# An antibody Fv against a DUF4248 domain-containing protein

The target is a DUF4248 domain-containing protein from the FCB group of bacteria, and the sequence used here may represent just one domain of it.

Target sequence: MEKHEFEIRAYYKTELALIYCPEMSQRGALRRFNKWLKKNPRLAYLLDESDFTPRQVQQIVDELGEPSTRL

Starting Fv: VH: QVQLQQSGAEVKKPGESLKISCKGSGYRFTDSFIGWVRQMPGKGLEWMGIIYPDDSDTRYSPSFQGQVTISADKSISTAYMQWSSLKASDTAMYYCARVISWDSDNDDDSEVLILSIWGQGTMVTVSS VL: DIQMTQSPSTLSASVGDRVTITCRASQSISDALAWYQQKPGKAPKLLIYQASILYSGVPSRFSGSESGTEFTLTISSLQPDDFATYYCQQNYSEPGTFGQGTKLEIK

The site centred on a helical stretch rich in positive charge, including Arg27, Arg31, Arg32, Lys35, Lys38 and Lys39, with polar Gln26 and Asn34 among them. It also took in Tyr12 and Thr14, and a segment bearing Leu47, Asp48 and Ser50.

Antibody residues carry H: for the heavy chain or L: for the light chain, and target residues have no prefix. Numbering is sequential along each chain. Each trial was made on, and compared with, the template, meaning the best design up to that point. Every structure, and every gain, loss or tie described here, was computed rather than measured.

## The Leu47 patch and CDR-H1

Trial 1 combined H:I100N and H:W102Y in CDR-H3. H:Ile100 lay against Leu47 and Asp48, while H:Trp102 touched Asn34, Lys35, Lys38 and Leu47. The pair was predicted to bind worse than the starting design. No reliable pose emerged, so the new contacts were unknown. A polar amide may be a poor partner for Leu47, but this trial alone could not separate the mutations.

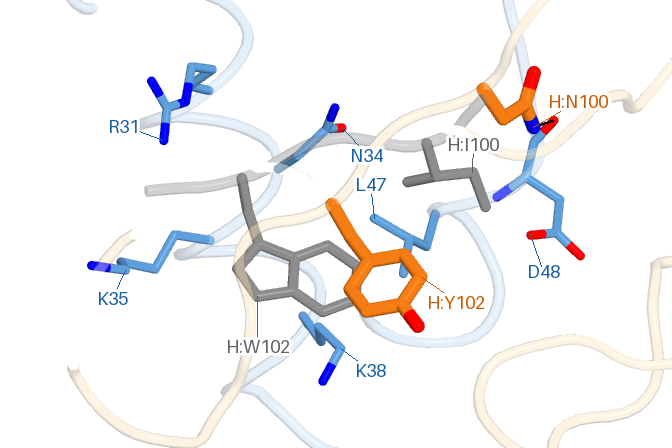
H:W102Y and H:I100N near Asn34, Lys38, Leu47 and Asp48, with old side chains in gray, new ones in orange and target residues in blue. Only one of the repeated predictions is pictured each time, with dashes for its possible hydrogen bonds; a bond that most other predictions lack is treated as absent in the text.

In trial 2, H:R28S shortened a CDR-H1 arginine that rested against Tyr12. Predicted affinity was essentially unchanged, and the template stayed. The serine only grazed Ser50, suggesting that the contact with Tyr12 contributed little.

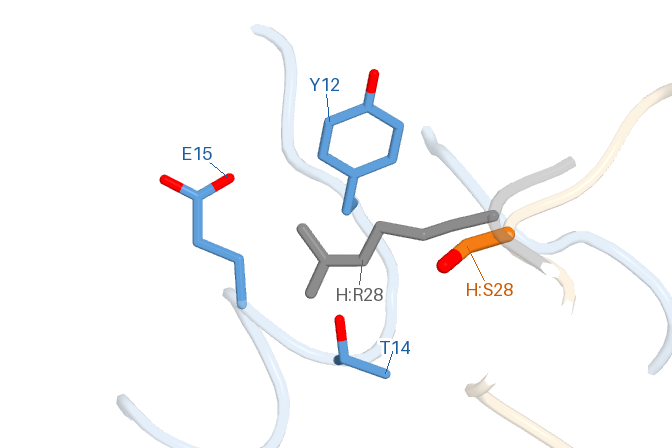
H:R28S beside Tyr12, Thr14 and Glu15.

Trial 3 paired H:D31E with H:S101P. H:Asp31 sat against Thr14 and hydrogen-bonded to it, and the backbone of H:Ser101 hydrogen-bonded to Asn34. This variant was a far poorer predicted binder and could not be placed with confidence. Glutamate may overreach a partner that suits aspartate, while proline removes the backbone NH and restricts the loop. Either could have been responsible.

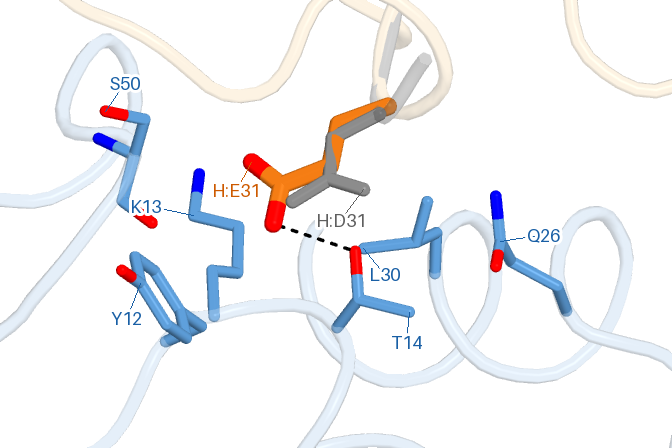
H:D31E with nearby Tyr12, Thr14, Gln26 and Ser50.

Trial 4 made H:R28S together with H:D31N, altering the residues that met Tyr12 and Thr14, respectively. It ranked worse than the template, and its pose was uncertain. Since H:R28S alone had been neutral, suspicion fell on H:D31N or on the combination. Asparagine has nearly the shape of aspartate but no charge, so the carboxylate may have been the better hydrogen-bond acceptor for Thr14.

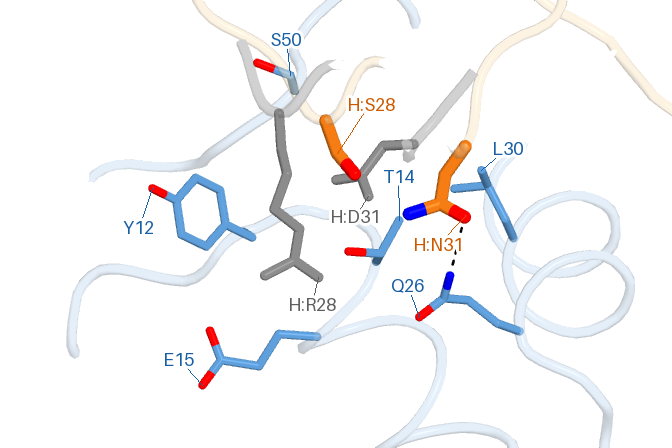
H:D31N and H:R28S near Tyr12, Thr14 and Ser50.

## Around Lys38

Trial 5 tested H:W102Y alone, at the tryptophan that spanned Asn34, Lys35, Lys38 and Leu47. Predicted affinity rose, and the variant became the template. The tyrosine kept only Asn34 and Lys38, but H:Ser101 now pressed against Arg31 and H:Asp103 against Lys35. A smaller aromatic ring may have let the loop settle closer to the helix. In hindsight, this implicated H:I100N in the loss of trial 1.

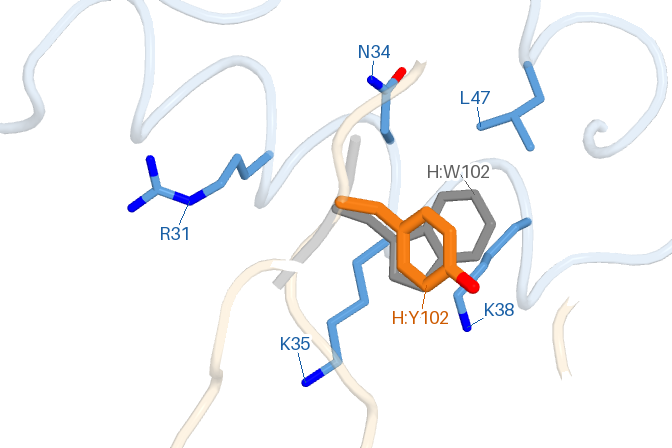
H:W102Y among Arg31, Asn34, Lys35, Lys38 and Leu47.

Trial 6 introduced H:D55F and L:Y49H. In the template, H:Asp55 of CDR-H2 formed a salt bridge with Arg27, and the framework residue L:Tyr49 lay across Lys38 and Leu47. The design scored far below the template and gave no dependable pose. Phenylalanine cannot form that salt bridge, and histidine offers a smaller, more polar ring, but their separate costs were unknown.

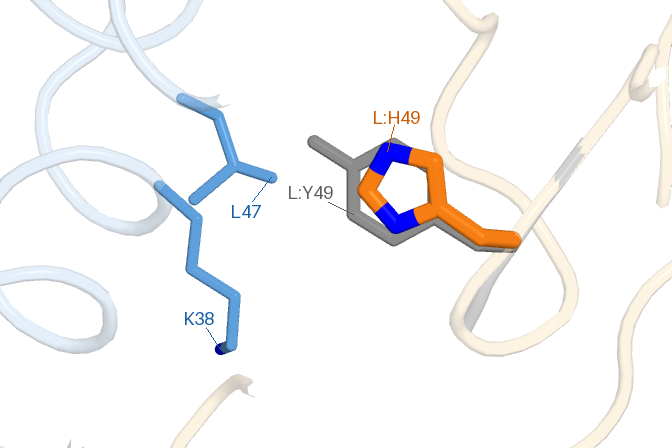
L:Y49H near Lys38 and Leu47, with the variant laid onto the earlier design's pose.

Trial 7 joined H:Y27H to H:Y102E. H:Tyr27 in CDR-H1 only brushed Ser50, whereas H:Tyr102 leaned on Asn34 and Lys38. Predicted affinity fell steeply.

The histidine made fuller contact with Ser50, and the glutamate touched Lys38 and Leu47 and formed a salt bridge with Lys38. However, H:Asp31 switched its hydrogen bond from Thr14 to Ser50, H:Ser101 lost contact with Arg31, and H:Asp103 no longer nestled against Arg32. A new charge pair may not have compensated for losing the ring, although the CDR-H1 mutation could equally have done the damage.

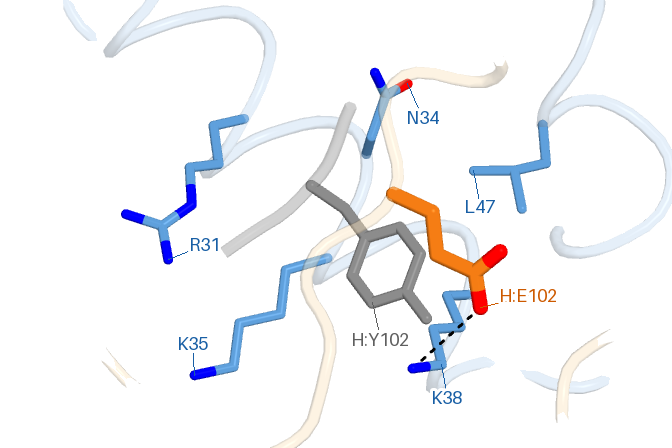
H:Y102E beside Asn34, Lys38 and Leu47.

## The basic helix and its flanks

In trial 8, H:S104D added an acid to CDR-H3, at a residue whose backbone hydrogen-bonded to Lys35. It ranked about level with the template and was not kept. The aspartate preserved that bond and made no salt bridge of its own. H:Asp105 gained a backbone hydrogen bond to Lys35, and H:Asp108 closed on Arg32 with a salt bridge, while H:Asp103 stopped lying against Arg32. These shifts may have roughly cancelled.

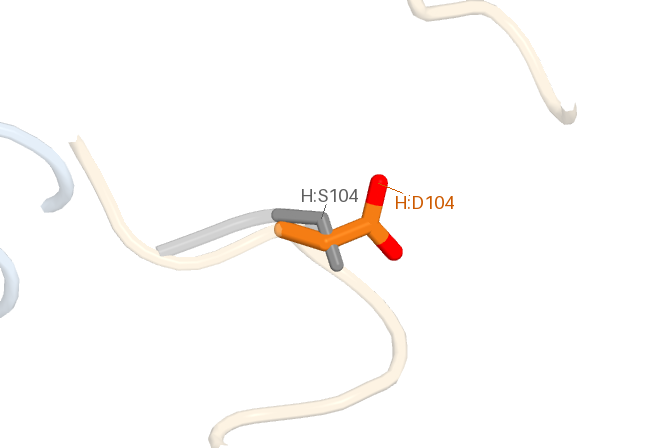
H:S104D, with no target residue close enough to be drawn.

Trial 9, H:F33W, enlarged the CDR-H1 ring that lay against Arg27. Predicted binding hardly changed, so the phenylalanine stayed. Tryptophan kept the same partner, while H:Asp103 lost its close packing with Arg32. Either ring probably offered an adequate face for the arginine.

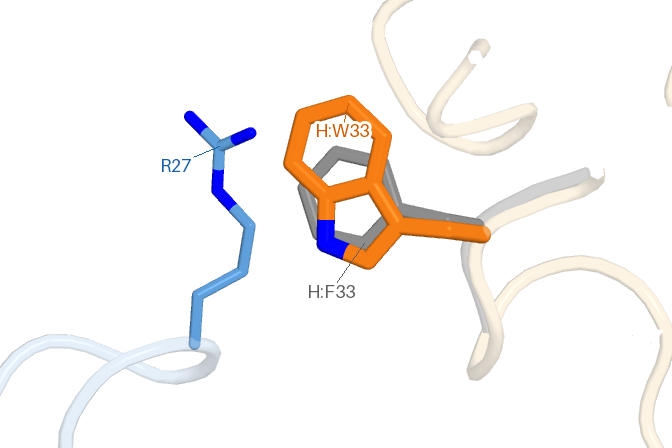
H:F33W next to Arg27.

Trial 10 made H:S104P, again at the serine whose backbone bonded to Lys35. This design was predicted to bind much worse. The backbone bond survived, and L:Asp31 and L:Gln50 gained a salt bridge and close contact, respectively, with Lys38. Yet H:Ser101 came away from Arg31, and H:Asp103 lost both its packing and its salt bridge with Arg32. As serine and aspartate were both tolerated here, proline's rigid backbone probably distorted the neighbouring loop.

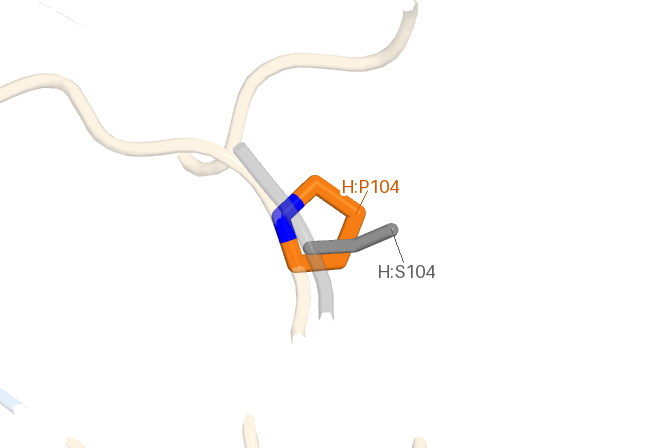
H:S104P, with no target residue near enough to appear.

Trial 11 combined H:S32N with H:S104D. H:Ser32 in CDR-H1 had no persistent contact with the target, and H:Ser104 had its backbone bond to Lys35. The pair scored above the template and replaced it.

H:Asn32 made no lasting contact either, and the other changes repeated those of trial 8, including the salt bridge from H:Asp108 to Arg32. Because H:S104D alone had been neutral, the gain appeared to need H:S32N, by itself or in combination. The contacts did not explain why.

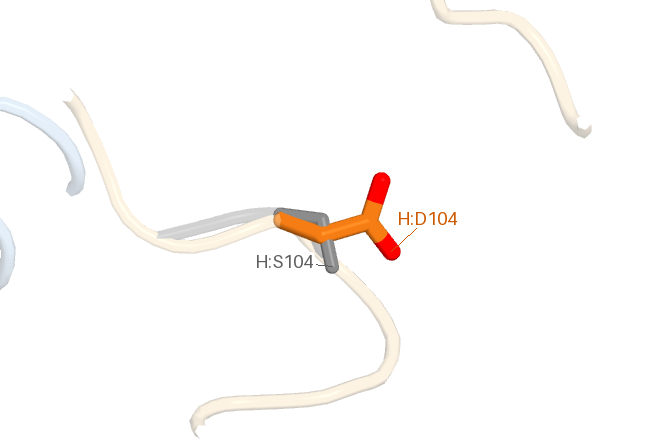
H:S104D, shown without target residues because none is close enough.

Trial 12 reversed a charge with H:D103R. The aspartate formed salt bridges with Arg31 and Arg32, lay against Arg31 and Lys35, and shared a backbone-to-backbone hydrogen bond with Arg31. Predicted affinity dropped sharply, and no trustworthy pose was found. The likely cause was the loss of those salt bridges, compounded by a long, positive side chain placed among like charges.

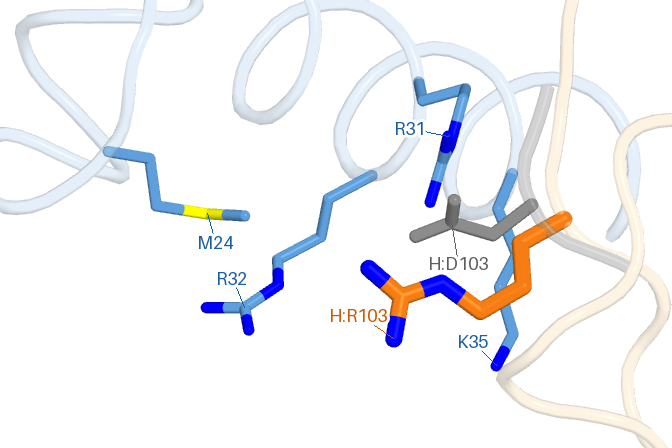
H:D103R near Arg31, Arg32 and Lys35.

Trial 13, H:F33R, replaced the ring resting against Arg27. The variant ranked far worse, with no well-defined binding mode. Phenylalanine and tryptophan had performed alike, which suggested that Arg27 was suited by an aromatic neighbour and repelled by another arginine.

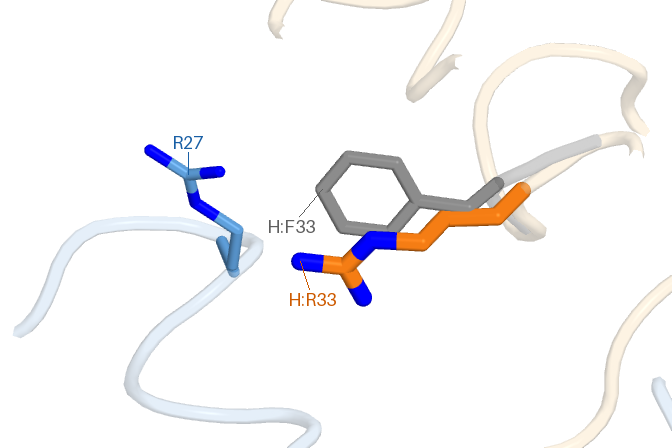
H:F33R beside Arg27.

## The light chain

Trial 14 made L:A32N in CDR-L1, where the alanine had no regular contact with the target. The result was a better predicted binder and became the template. The asparagine also stayed clear of the target, but H:Glu111 regained a salt bridge with Arg31 that had been present in the starting design. The effect was presumably indirect, perhaps through support of CDR-H3, though the contacts did not establish this.

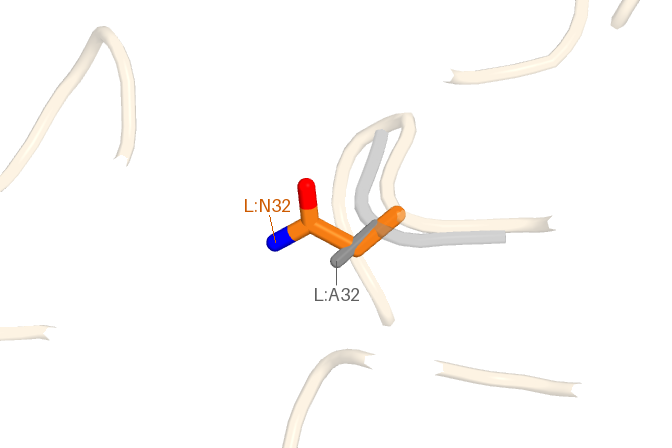
L:A32N, with no target residue within drawing range.

In trial 15, L:Y49K replaced the framework tyrosine that covered Lys38 and Leu47. It scored far below the template. The lysine formed a salt bridge with Asp48, and H:Tyr102 picked up contacts with Lys35 and Leu47. Meanwhile, Asp48 lost its salt bridge with H:Arg98 and its hydrogen bond with H:Ser116, and Lys38 lost its hydrogen bond with L:Gln50. The lysine seems to have competed for an acid that already had partners, while giving up the tyrosine's broad surface.

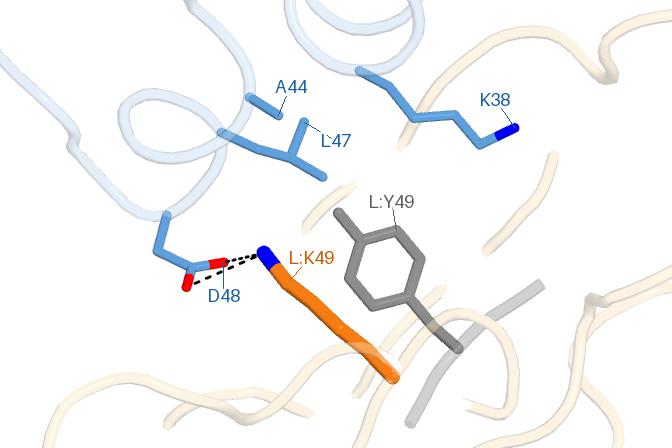
L:Y49K among Lys38, Ala44, Leu47 and Asp48.

## Lys38, Lys39 and the Tyr12 edge

Trial 16, H:D105E, lengthened the CDR-H3 acid that formed a salt bridge with Lys38. Predicted affinity fell, and the aspartate was retained. The glutamate bridged to both Lys38 and Lys39 and made a backbone hydrogen bond to Lys35. H:Ser101 also gained contact with Arg31, and H:Ile117 with Asp48. These additions did not account for the loss, though exposed salt bridges may repay little of the cost of ordering a longer side chain.

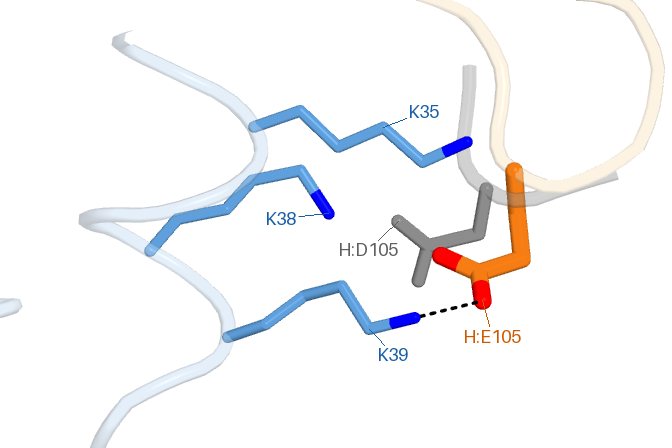
H:D105E near Lys35, Lys38 and Lys39.

Trial 17 coupled H:R28W with H:D105E. In this template H:Arg28 touched Tyr12 and also hydrogen-bonded to Thr14, while H:Asp105 paired with Lys38. The variant was predicted to bind far worse. The glutamate made the same contacts as in trial 16, and the tryptophan lay against Tyr12 without bonding to Thr14.

The drop exceeded that for H:D105E alone, pointing to an added cost from H:R28W. Serine had been tolerated here in an earlier template, so bulk may have mattered as much as the missing hydrogen bond.

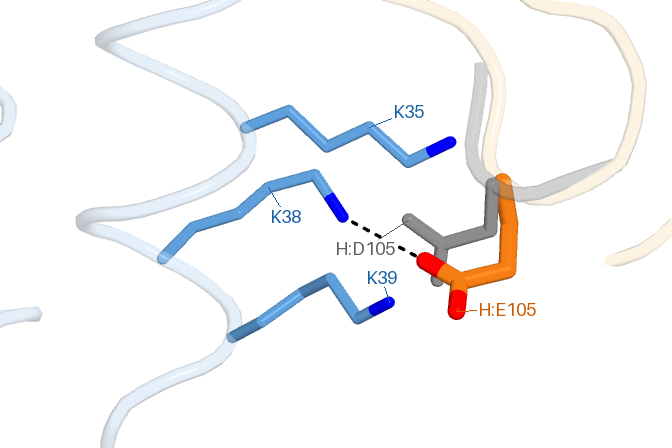
H:D105E with Lys35, Lys38 and Lys39 alongside.

## The resulting complex

The best design was that of trial 14, carrying H:S32N, H:W102Y, H:S104D and L:A32N. It was predicted to bind far better than the starting Fv, and its interface was modelled with confidence.

Final Fv: VH: QVQLQQSGAEVKKPGESLKISCKGSGYRFTDNFIGWVRQMPGKGLEWMGIIYPDDSDTRYSPSFQGQVTISADKSISTAYMQWSSLKASDTAMYYCARVISYDDDNDDDSEVLILSIWGQGTMVTVSS VL: DIQMTQSPSTLSASVGDRVTITCRASQSISDNLAWYQQKPGKAPKLLIYQASILYSGVPSRFSGSESGTEFTLTISSLQPDDFATYYCQQNYSEPGTFGQGTKLEIK

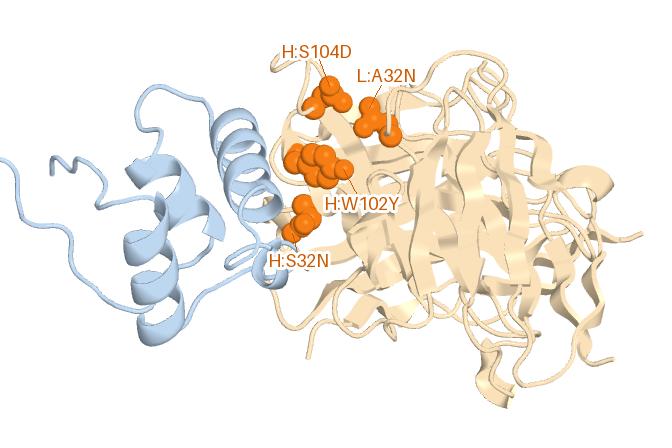
The whole final complex, with the target in pale blue, the binder in pale orange and the side chains that differ from the start as orange spheres.

## What the target wants from a binder

The predictions favor an acidic CDR-H3 along the basic helix. H:Asp103 appeared central, pairing with Arg31 and Arg32, and was flanked by H:Glu111 at Arg31, H:Asp108 at Arg32 and Lys35, and H:Asp105 at Lys38. At Lys38 the shorter aspartate was preferred to glutamate. Arg27 was served by the acids H:Asp55 and H:Asp57, together with H:Tyr52 and an aromatic ring at H:33.

They also favor tyrosines at H:102 and L:49 around Lys38, a hydrophobic side chain at H:100 against Leu47, and an undisturbed network of H:Arg98, H:Ser116 and L:Tyr55 around Asp48. Aspartate at H:31 seemed to suit Thr14, although the evidence for H:31 and H:100 came only from paired mutations. Asparagines at H:32 and L:32 accompanied predicted gains without steady target contact, so positions just behind the interface deserve attention.

The predictions disfavor positive charge facing the target's arginines, a lysine competing for Asp48, proline at H:104 and possibly H:101, and probably a bulky ring at H:28. They give no support to adding salt bridges for their own sake, since several variants gained one and still ranked worse.